# Editing a minibinder against a DUF3558 protein

A phenylalanine sits in a loop of the target, a DUF3558 domain-containing protein from Streptomyces mesophilus, and two helices of a 68-residue minibinder close around it. Every structure and binding outcome here comes from a prediction, with no measurement behind it.

The target, possibly one domain of the protein: MNSRSWLASIGIMAVIASASGCTSKPNEPTGLSASEICDGTLDSSSRTALEKISGSSNFEENYFGTSEAFTLDRVVKNLHSDTSERATCYVSNKESAGKPLLDIDFEAVNRHPSPDPEGADRRNQYEFPMGEFAIVGEQGGATLFFSCPNKGDSGTTQFVKATLFTILPLAADEMTILNSVSRRLADKMGCADVANLPAKVPAPTGG

The starting binder: MKVTLDQILDILKKYPGSGDTEELREFVKEYGPDDTTENEFNILEFHFLRGEGEDVIEKLKEFVKENS

This is the structural model for those sequences.
């Protein structure tokens, strides 16, 4: 494996002509817009939340280990794999110094928690009435389980677990972002009709 | 014995703990890849610092011991 010096073809720089209204470009086009990260799965509400709270419109995607960049195709292909092979959308910027603005992954699972609004209220967590179980917890995490029967090498599993971690104080917007990506995945997997992922995240239960 | 960054990350995602990030860096220098980048350290450190749970360094050491 000695082809670190792969020369990328000169890309068509004219593709950005529609954005030529910018006053001054950085001389190094190293970042991605909110519409480009996570395989273009962030809807307008999610992009707005991310840009507003991060204070940035220029992002980097990182990945780790032997995995390629995040795409929905890779999410589906590796849904039953160990963490090291599952596709992760890991987003940072210059200011975060590699720490995640978003860290989103998906895995196939056969179980999900039951709603527990009393327990959630005890810890200042927000449960949402969507999917099979949806919660935004303390310490920068959101979790969403949704019904999506899927086949792996070892048989069929019933659910997908979506997880988001972030350093940003996104609160309920964590679920807006996680839901945006999850809806696109559910569409691709053919389970949108059973996933119960509404286009607009409903108000939290009890919270 | 060497472990991969992916194996370390898997443990950190399962056992959200807290601790001194220098301990994590020392663990990676001893048991991880020699060419670990600062970005890769930052990824690991985020998951290392997510919780207030048990000492996750001990979980990492157990993993190395069980796989040596």
């Amino acid at each position: 494996m000695n082809s670190r010096s792969w020369l990328a073809s000169i890309g068509i720089m004219a593709v950005i002509a529609s954005a030529s209204g910018c006053t001054s470009k950085p001389n190094e086009p190293t970042g991605l817009s909110a519409s480009e990260i996570c395989d273009g799965t962030l809807d307008s509400s999610s992009r707005t939340a991310l840009e507003k709270i991060s204070g940035s419109s220029n992002f980097e995607e990182n990945y780790f280990g032997t995995s390629e960049a995040f795409t929905l195709d890779r999410v589906v292909k590796n849904l039953h794999s160990d963490t090291s092979e599952r596709a992760t959308c890991y987003v940072s910027n210059k200011e975060s110094a590699g720490k995640p603005l978003l860290d989103i992954d998906f895995e196939a699972v056969n179980r999900h928690p039951s709603p527990d609004p009393e327990g959630a209220d005890r810890r200042n967590q927000y449960e949402f009435p969507m999917g099979e179980f949806a919660i935004v917890g303390e310490q920068g995490g959101a979790t969403l389980f949704f019904s999506c029967p899927n086949k792996g090498d070892s048989g069929t599993t019933q659910f997908v677990k979506a997880t988001l971690f972030t350093i940003l104080p996104l609160a309920a917007d964590e679920m807006t972002i996680l839901n945006s990506v999850s809806r696109r995945l559910a569409d691709k997997m053919g389970c949108a009709d059973v996933a119960n992922l509404p286009a607009k995240v409903p108000a939290p239960t009890g919270g | 014995m060497k472990v991969t960054l992916d194996q370390i990350l898997d443990i950190l995602k399962k056992y959200p703990g807290s601790g001194d990030t220098e301990e994590l860096r020392e663990f990676v220098k001893e048991y991880g890849p020699d060419d670990t980048t600062e970005n890769e350290f930052n990824i690991l450190e985020f998951h290392f610092l997510r919780g207030e749970g048990e000492d996750v360094i001990e979980k990492l050491k157990e993993f190395v011991k069980e796989n040596s």

That phenylalanine is the target's F64. Binder helix 1 also meets T83 and S84, while helix 3 reaches Y90, K99, D103 and F165. Residues named below with numbers under 60 are the binder's, and the rest are the target's. Each design is compared with the template, the best design so far.

## D6→N/I43→F/H47→S

The binder's D6 rests on the target's G65 and S84, I43 on F64 and Y90, and H47 hydrogen-bonds to D103. What happens when all three change? The combination is expected to hurt. No reliable pose emerges, so no edit can be singled out.

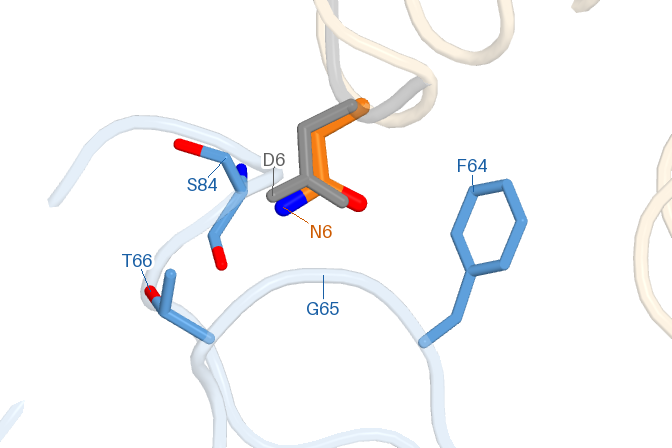
D6→N near F64 and S84, overlaid on the template's pose, with the old side chain gray, the new orange and target residues blue. Throughout, dashed lines are the polar contacts of just the one model drawn; the text counts only contacts that most of the models share.

## N42→I

N42, on helix 3, hydrogen-bonds to the backbone of A97 and leans on K99. How does a hydrophobic side chain fare here? It is expected to hurt, and the binder's placement becomes uncertain. Isoleucine has no polar tip, so it probably leaves that backbone without a partner.

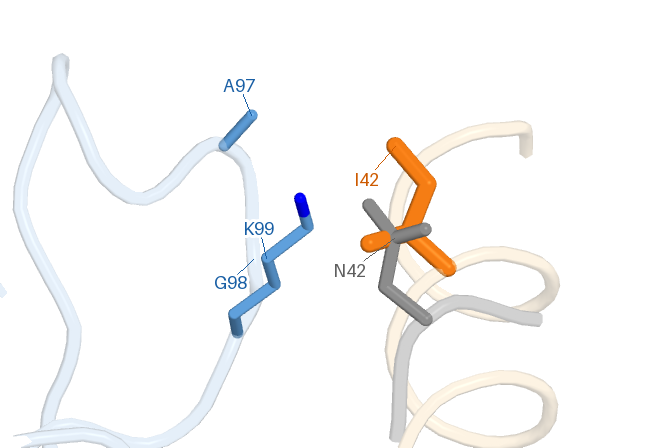
N42→I beside A97, G98 and K99.

## L9→W/I43→S/R50→K

L9 and I43 flank F64, and R50 lies against F165. What comes of resizing all three? Expect it to hurt, with no dependable pose. Tryptophan may crowd F64 while serine leaves a gap.

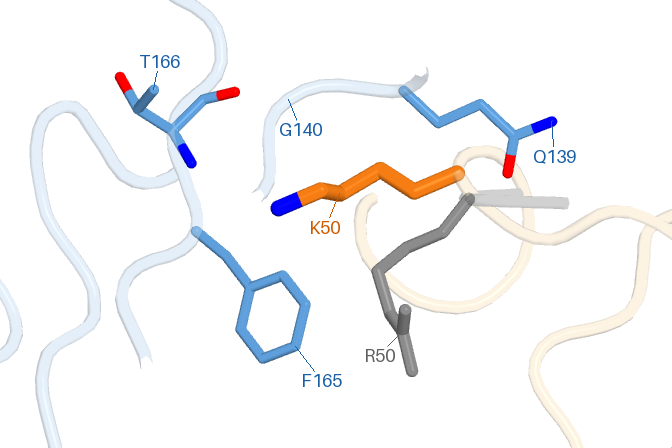
R50→K near Q139 and F165, overlaid on the template's pose.

## L9→Y/I43→L/F46→M

L9 and I43 touch F64, while F46 covers P100, F165 and I167. Are other largely hydrophobic residues interchangeable with these? The swap is expected to hurt, and the complex is unresolved. Shape may matter as well as hydrophobicity.

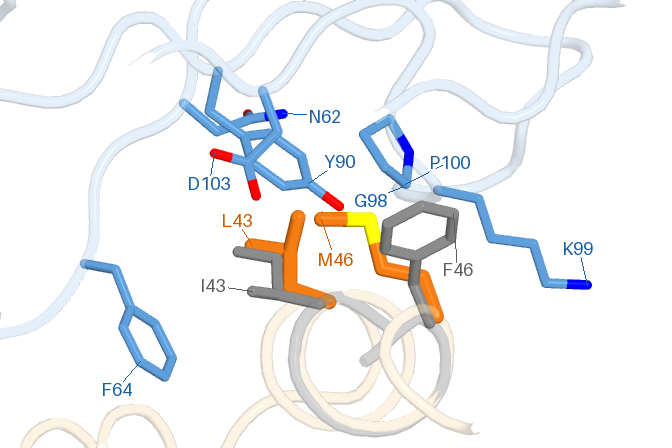
F46→M and I43→L near F64, Y90 and P100, overlaid on the template's pose.

## L9→V/N39→L/R50→T

L9 contacts F64, N39 only grazes G98, and R50 meets F165. What does this trio do? It is expected to hurt. The pose is uncertain, perhaps because valine and threonine fall short of the target's rings.

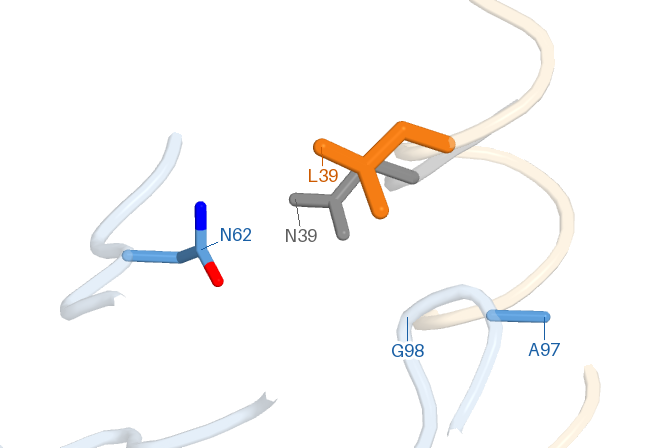
N39→L near N62, A97 and G98.

## D6→Y/E40→D/V56→T

D6 lies on G65 and S84, E40 touches F64, and V56, on helix 4, has no lasting target contact. Where does this set lead? It is expected to help greatly, and becomes the template.

The binder shifts. Y6 packs against F64, S84 and E85 and hydrogen-bonds to the F64 backbone. D40 still touches F64 and bonds to the G65 backbone, while T56 makes no steady contact. K13 and H47 both lose their bonds to D103. A closer grip on the F64 loop plausibly outweighs those losses, though the edits share the credit.

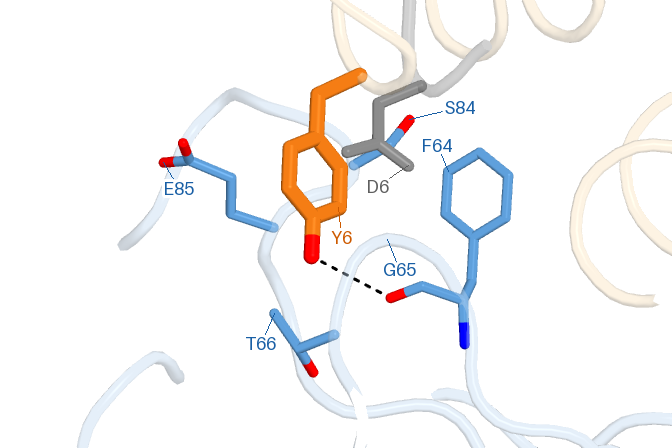
D6→Y among F64, G65, S84 and E85.

## L9→V/K13→I/E45→K

L9 now touches F64 and S84, K13 sits near the similarly positive R86, and E45 forms a salt bridge with K99. What follows from removing one lysine, adding another and shortening L9? This is expected to hurt badly, leaving no trustworthy pose. K45 could repel K99, masking any relief near R86.

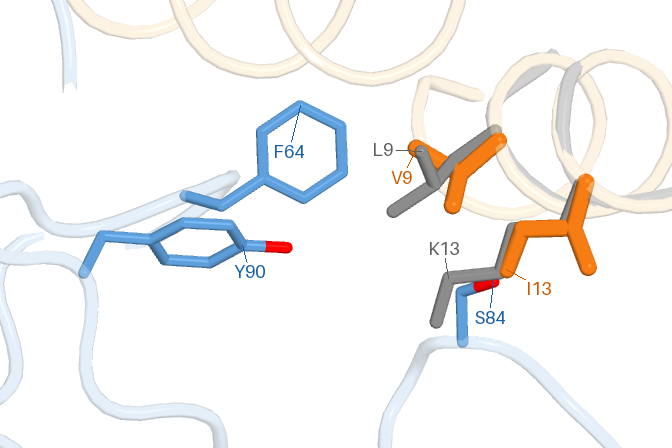
K13→I and L9→V near F64, S84 and Y90, overlaid on the template's pose.

## K13→A

K13 still brings its positive charge close to R86. What if it alone is trimmed? The edit is expected to help, and is carried forward. A13 and L9 both settle against T83, and D10 bonds to the T83 backbone, though it nears the negative D82. Alanine likely removes repulsion while fitting a close approach. Isoleucine also removed the charge, but it was bulkier and came with other edits.

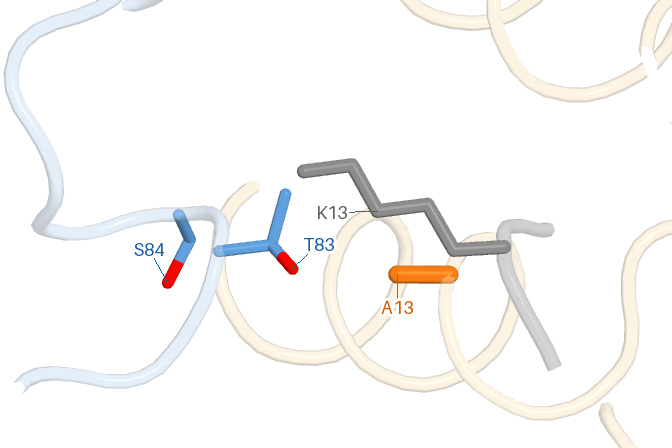
K13→A beside T83 and S84.

## N39→G/E45→D/R50→A

N39 hydrogen-bonds to N62 and the Y63 backbone, E45 pairs with K99, and R50 pairs with D103. How much does their length matter? Shortening all three is expected to hurt severely. No firm pose remains, possibly because several polar links go at once.

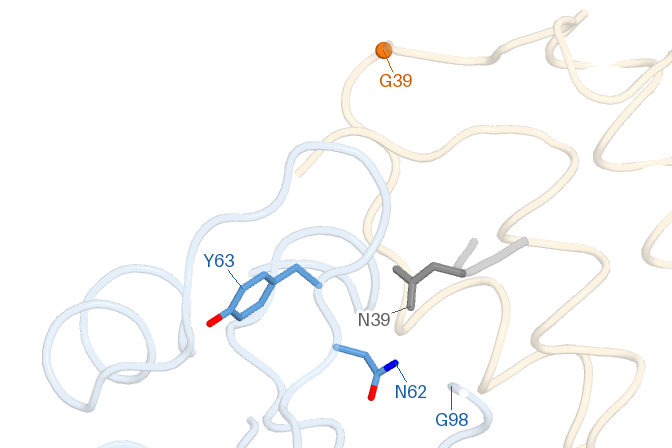
N39→G near N62, Y63 and G98, overlaid on the template's pose.

## D40→L/L44→F/R50→V

D40 bonds to the G65 backbone, L44 touches F64, and R50 spans D103 and F165. How does a greasier helix 3 do? It is expected to hurt a great deal, and its position is undetermined. Leucine and valine cannot supply the old polar bonds, which may explain it.

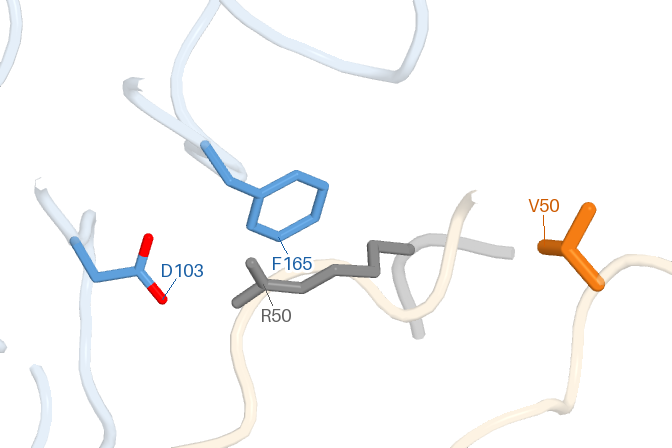
R50→V near D103 and F165, overlaid on the template's pose.

## Y6→K/D40→E/H47→F

Y6 packs on F64 and S84 and bonds to T66, D40 holds the G65 backbone, and H47 bonds to Y90. What do these replacements bring? They are expected to hurt sharply. In a shifted pose, K6 merely brushes T66 and S84, E40 has no steady partner, and F47 skims D103. The hold on the F64 loop seems to loosen.

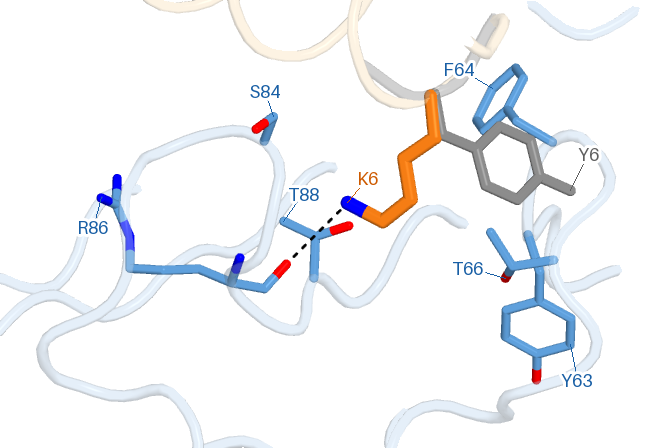
Y6→K near F64, T66 and S84, with the template overlaid on the new pose.

## Y6→K/A13→K/H47→Y

Y6 engages F64 and T66, A13 touches T83, and H47 meets Y90. What about two lysines and a tyrosine? They are expected to hurt heavily. The binder moves, K6 lies on F64 and S84, K13 pairs with D103 and D105, and Y47 bonds to D103. These contacts look favorable and do not explain the result, although the T66 bonds are gone and L9 leaves T83 and S84.

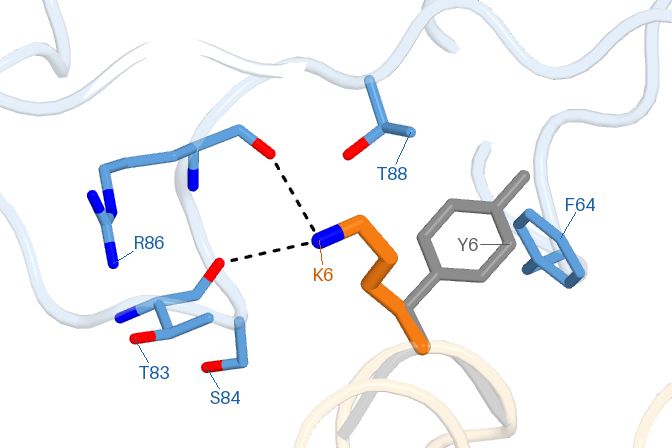
Y6→K near F64, T83 and R86, with the template overlaid on the new pose.

## L12→V/N39→E/F41→L

L12 and F41 have no steady hold on the target, while N39 bonds to N62 and the Y63 backbone. What is the effect of editing them together? It is expected to help, giving a new template. E39 keeps those bonds and also packs against both residues. D40 gains contact with F64, and I43 with Y63. Glutamate's extra reach may be responsible, but V12 and L41, still without target contacts, could adjust the helices.

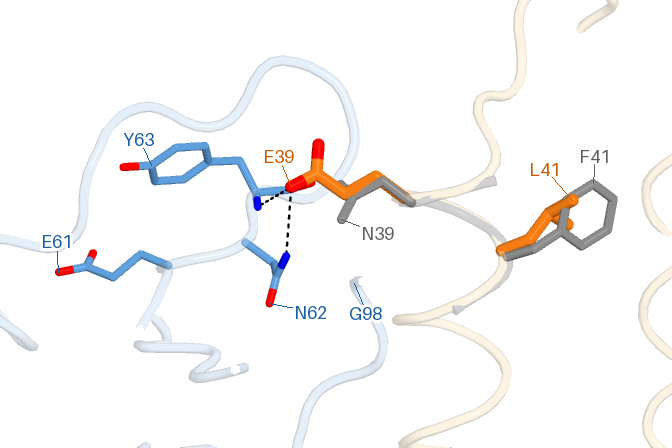
N39→E and F41→L near E61, N62 and Y63.

## F46→W

F46 lies across P100, L101, L102, D103 and F165. What does a larger ring do? It is expected to make little difference, so the template stays. W46 reaches Y90, T166 and I167 and hydrogen-bonds to D103. The patch apparently accepts either ring, and added contacts need not mean tighter predicted binding.

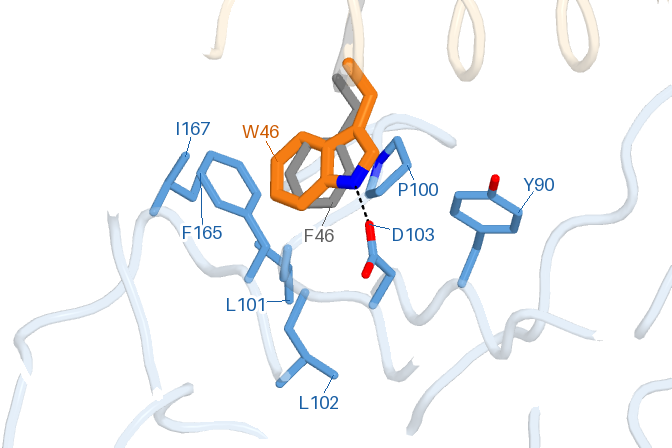
F46→W among Y90, P100, D103 and F165.

## R50→A

R50 forms a salt bridge with D103 and rests on F165. What does alanine do by itself? It is expected to hurt greatly, with no credible pose. Arginine probably supplies both a charged tip for D103 and a long stem for F165. This fits the earlier designs with other residues here, though each carried further edits.

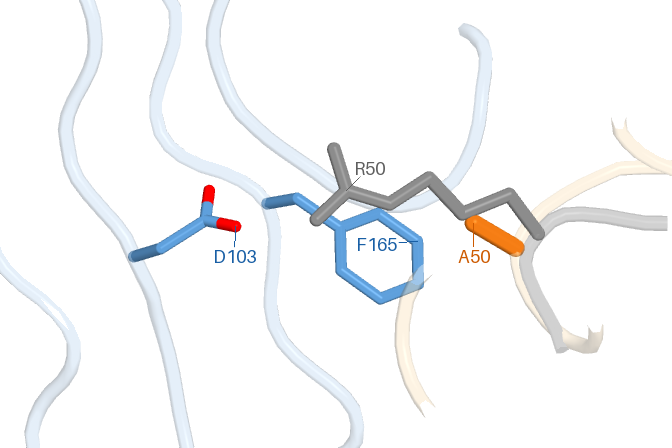
R50→A near D103 and F165, overlaid on the template's pose.

## L9→V/R25→K/E45→P

L9 touches F64, T83 and S84. R25, on helix 2, sits near the like-charged K99, which E45 pairs with. How do these edits add up? They are expected to hurt badly, and the pose is unsettled. Proline removes the salt bridge and may also distort helix 3.

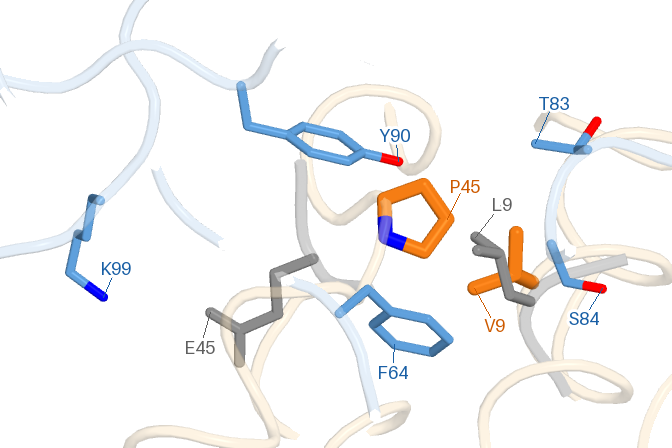
L9→V and E45→P near F64 and K99, overlaid on the template's pose.

## L44→I/F46→L/E52→T

L44 contacts F64, F46 covers the P100 and F165 patch, and E52, in a loop, just brushes Q139. What do such modest substitutions do? Expect them to hurt severely, with no clear placement. Leucine may cover too little of that patch.

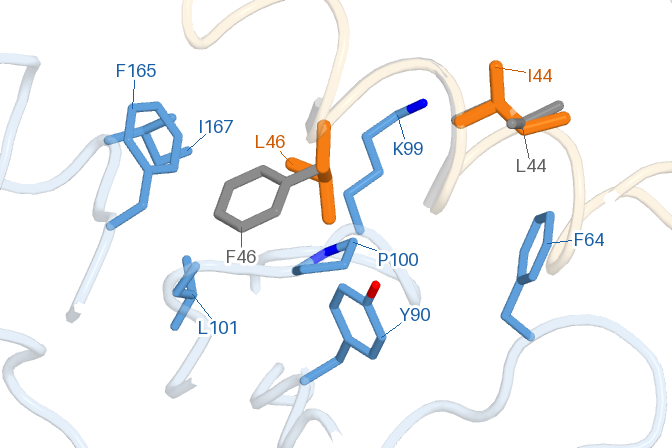
F46→L and L44→I near F64, P100 and F165, overlaid on the template's pose.

## Y6→L/I43→A/F46→L

Y6 engages F64 and T66, I43 nestles among N62, Y63, F64 and Y90, and F46 lies on F165. What if all three shrink? That is expected to hurt greatly. No convincing pose appears, plausibly because packing thins across the site.

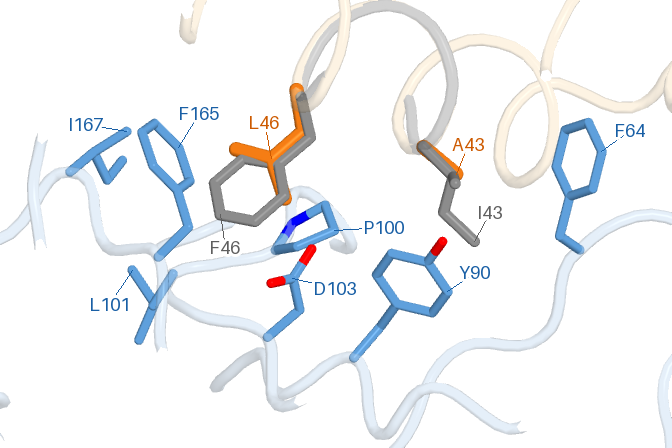
F46→L and I43→A near F64, Y90 and F165, overlaid on the template's pose.

## What this target wants

The best design carries D6→Y/L12→V/K13→A/N39→E/E40→D/F41→L/V56→T. It is predicted to bind far better than the start, with a confidently modelled interface.

Its sequence: MKVTLYQILDIVAKYPGSGDTEELREFVKEYGPDDTTEEDLNILEFHFLRGEGEDTIEKLKEFVKENS

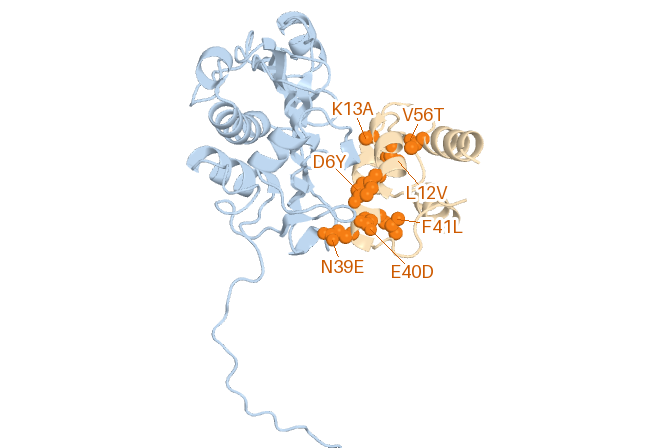
The final complex, with the target pale blue, the binder pale orange and the changed side chains as orange spheres.

The predictions favor enclosing the target's F64 with the binder's L5, Y6, L9, I43 and L44, with Y6 also bonding to T66. Around them, they favor polar partners: D10 for T83 and S84, E39 for N62 and Y63, D40 for G65, N42 and E45 for the G98–K99 loop, and H47 for Y90. Position 46 suits an aromatic ring over P100 and F165, position 50 an arginine reaching D103, and position 13 a small, neutral residue.

Single edits argue against isoleucine at 42, alanine at 50 and lysine at 13. Resizing L9 or I43, removing the ring at 6 or 46, and replacing E45 also look unfavorable, though that evidence comes only from combined edits.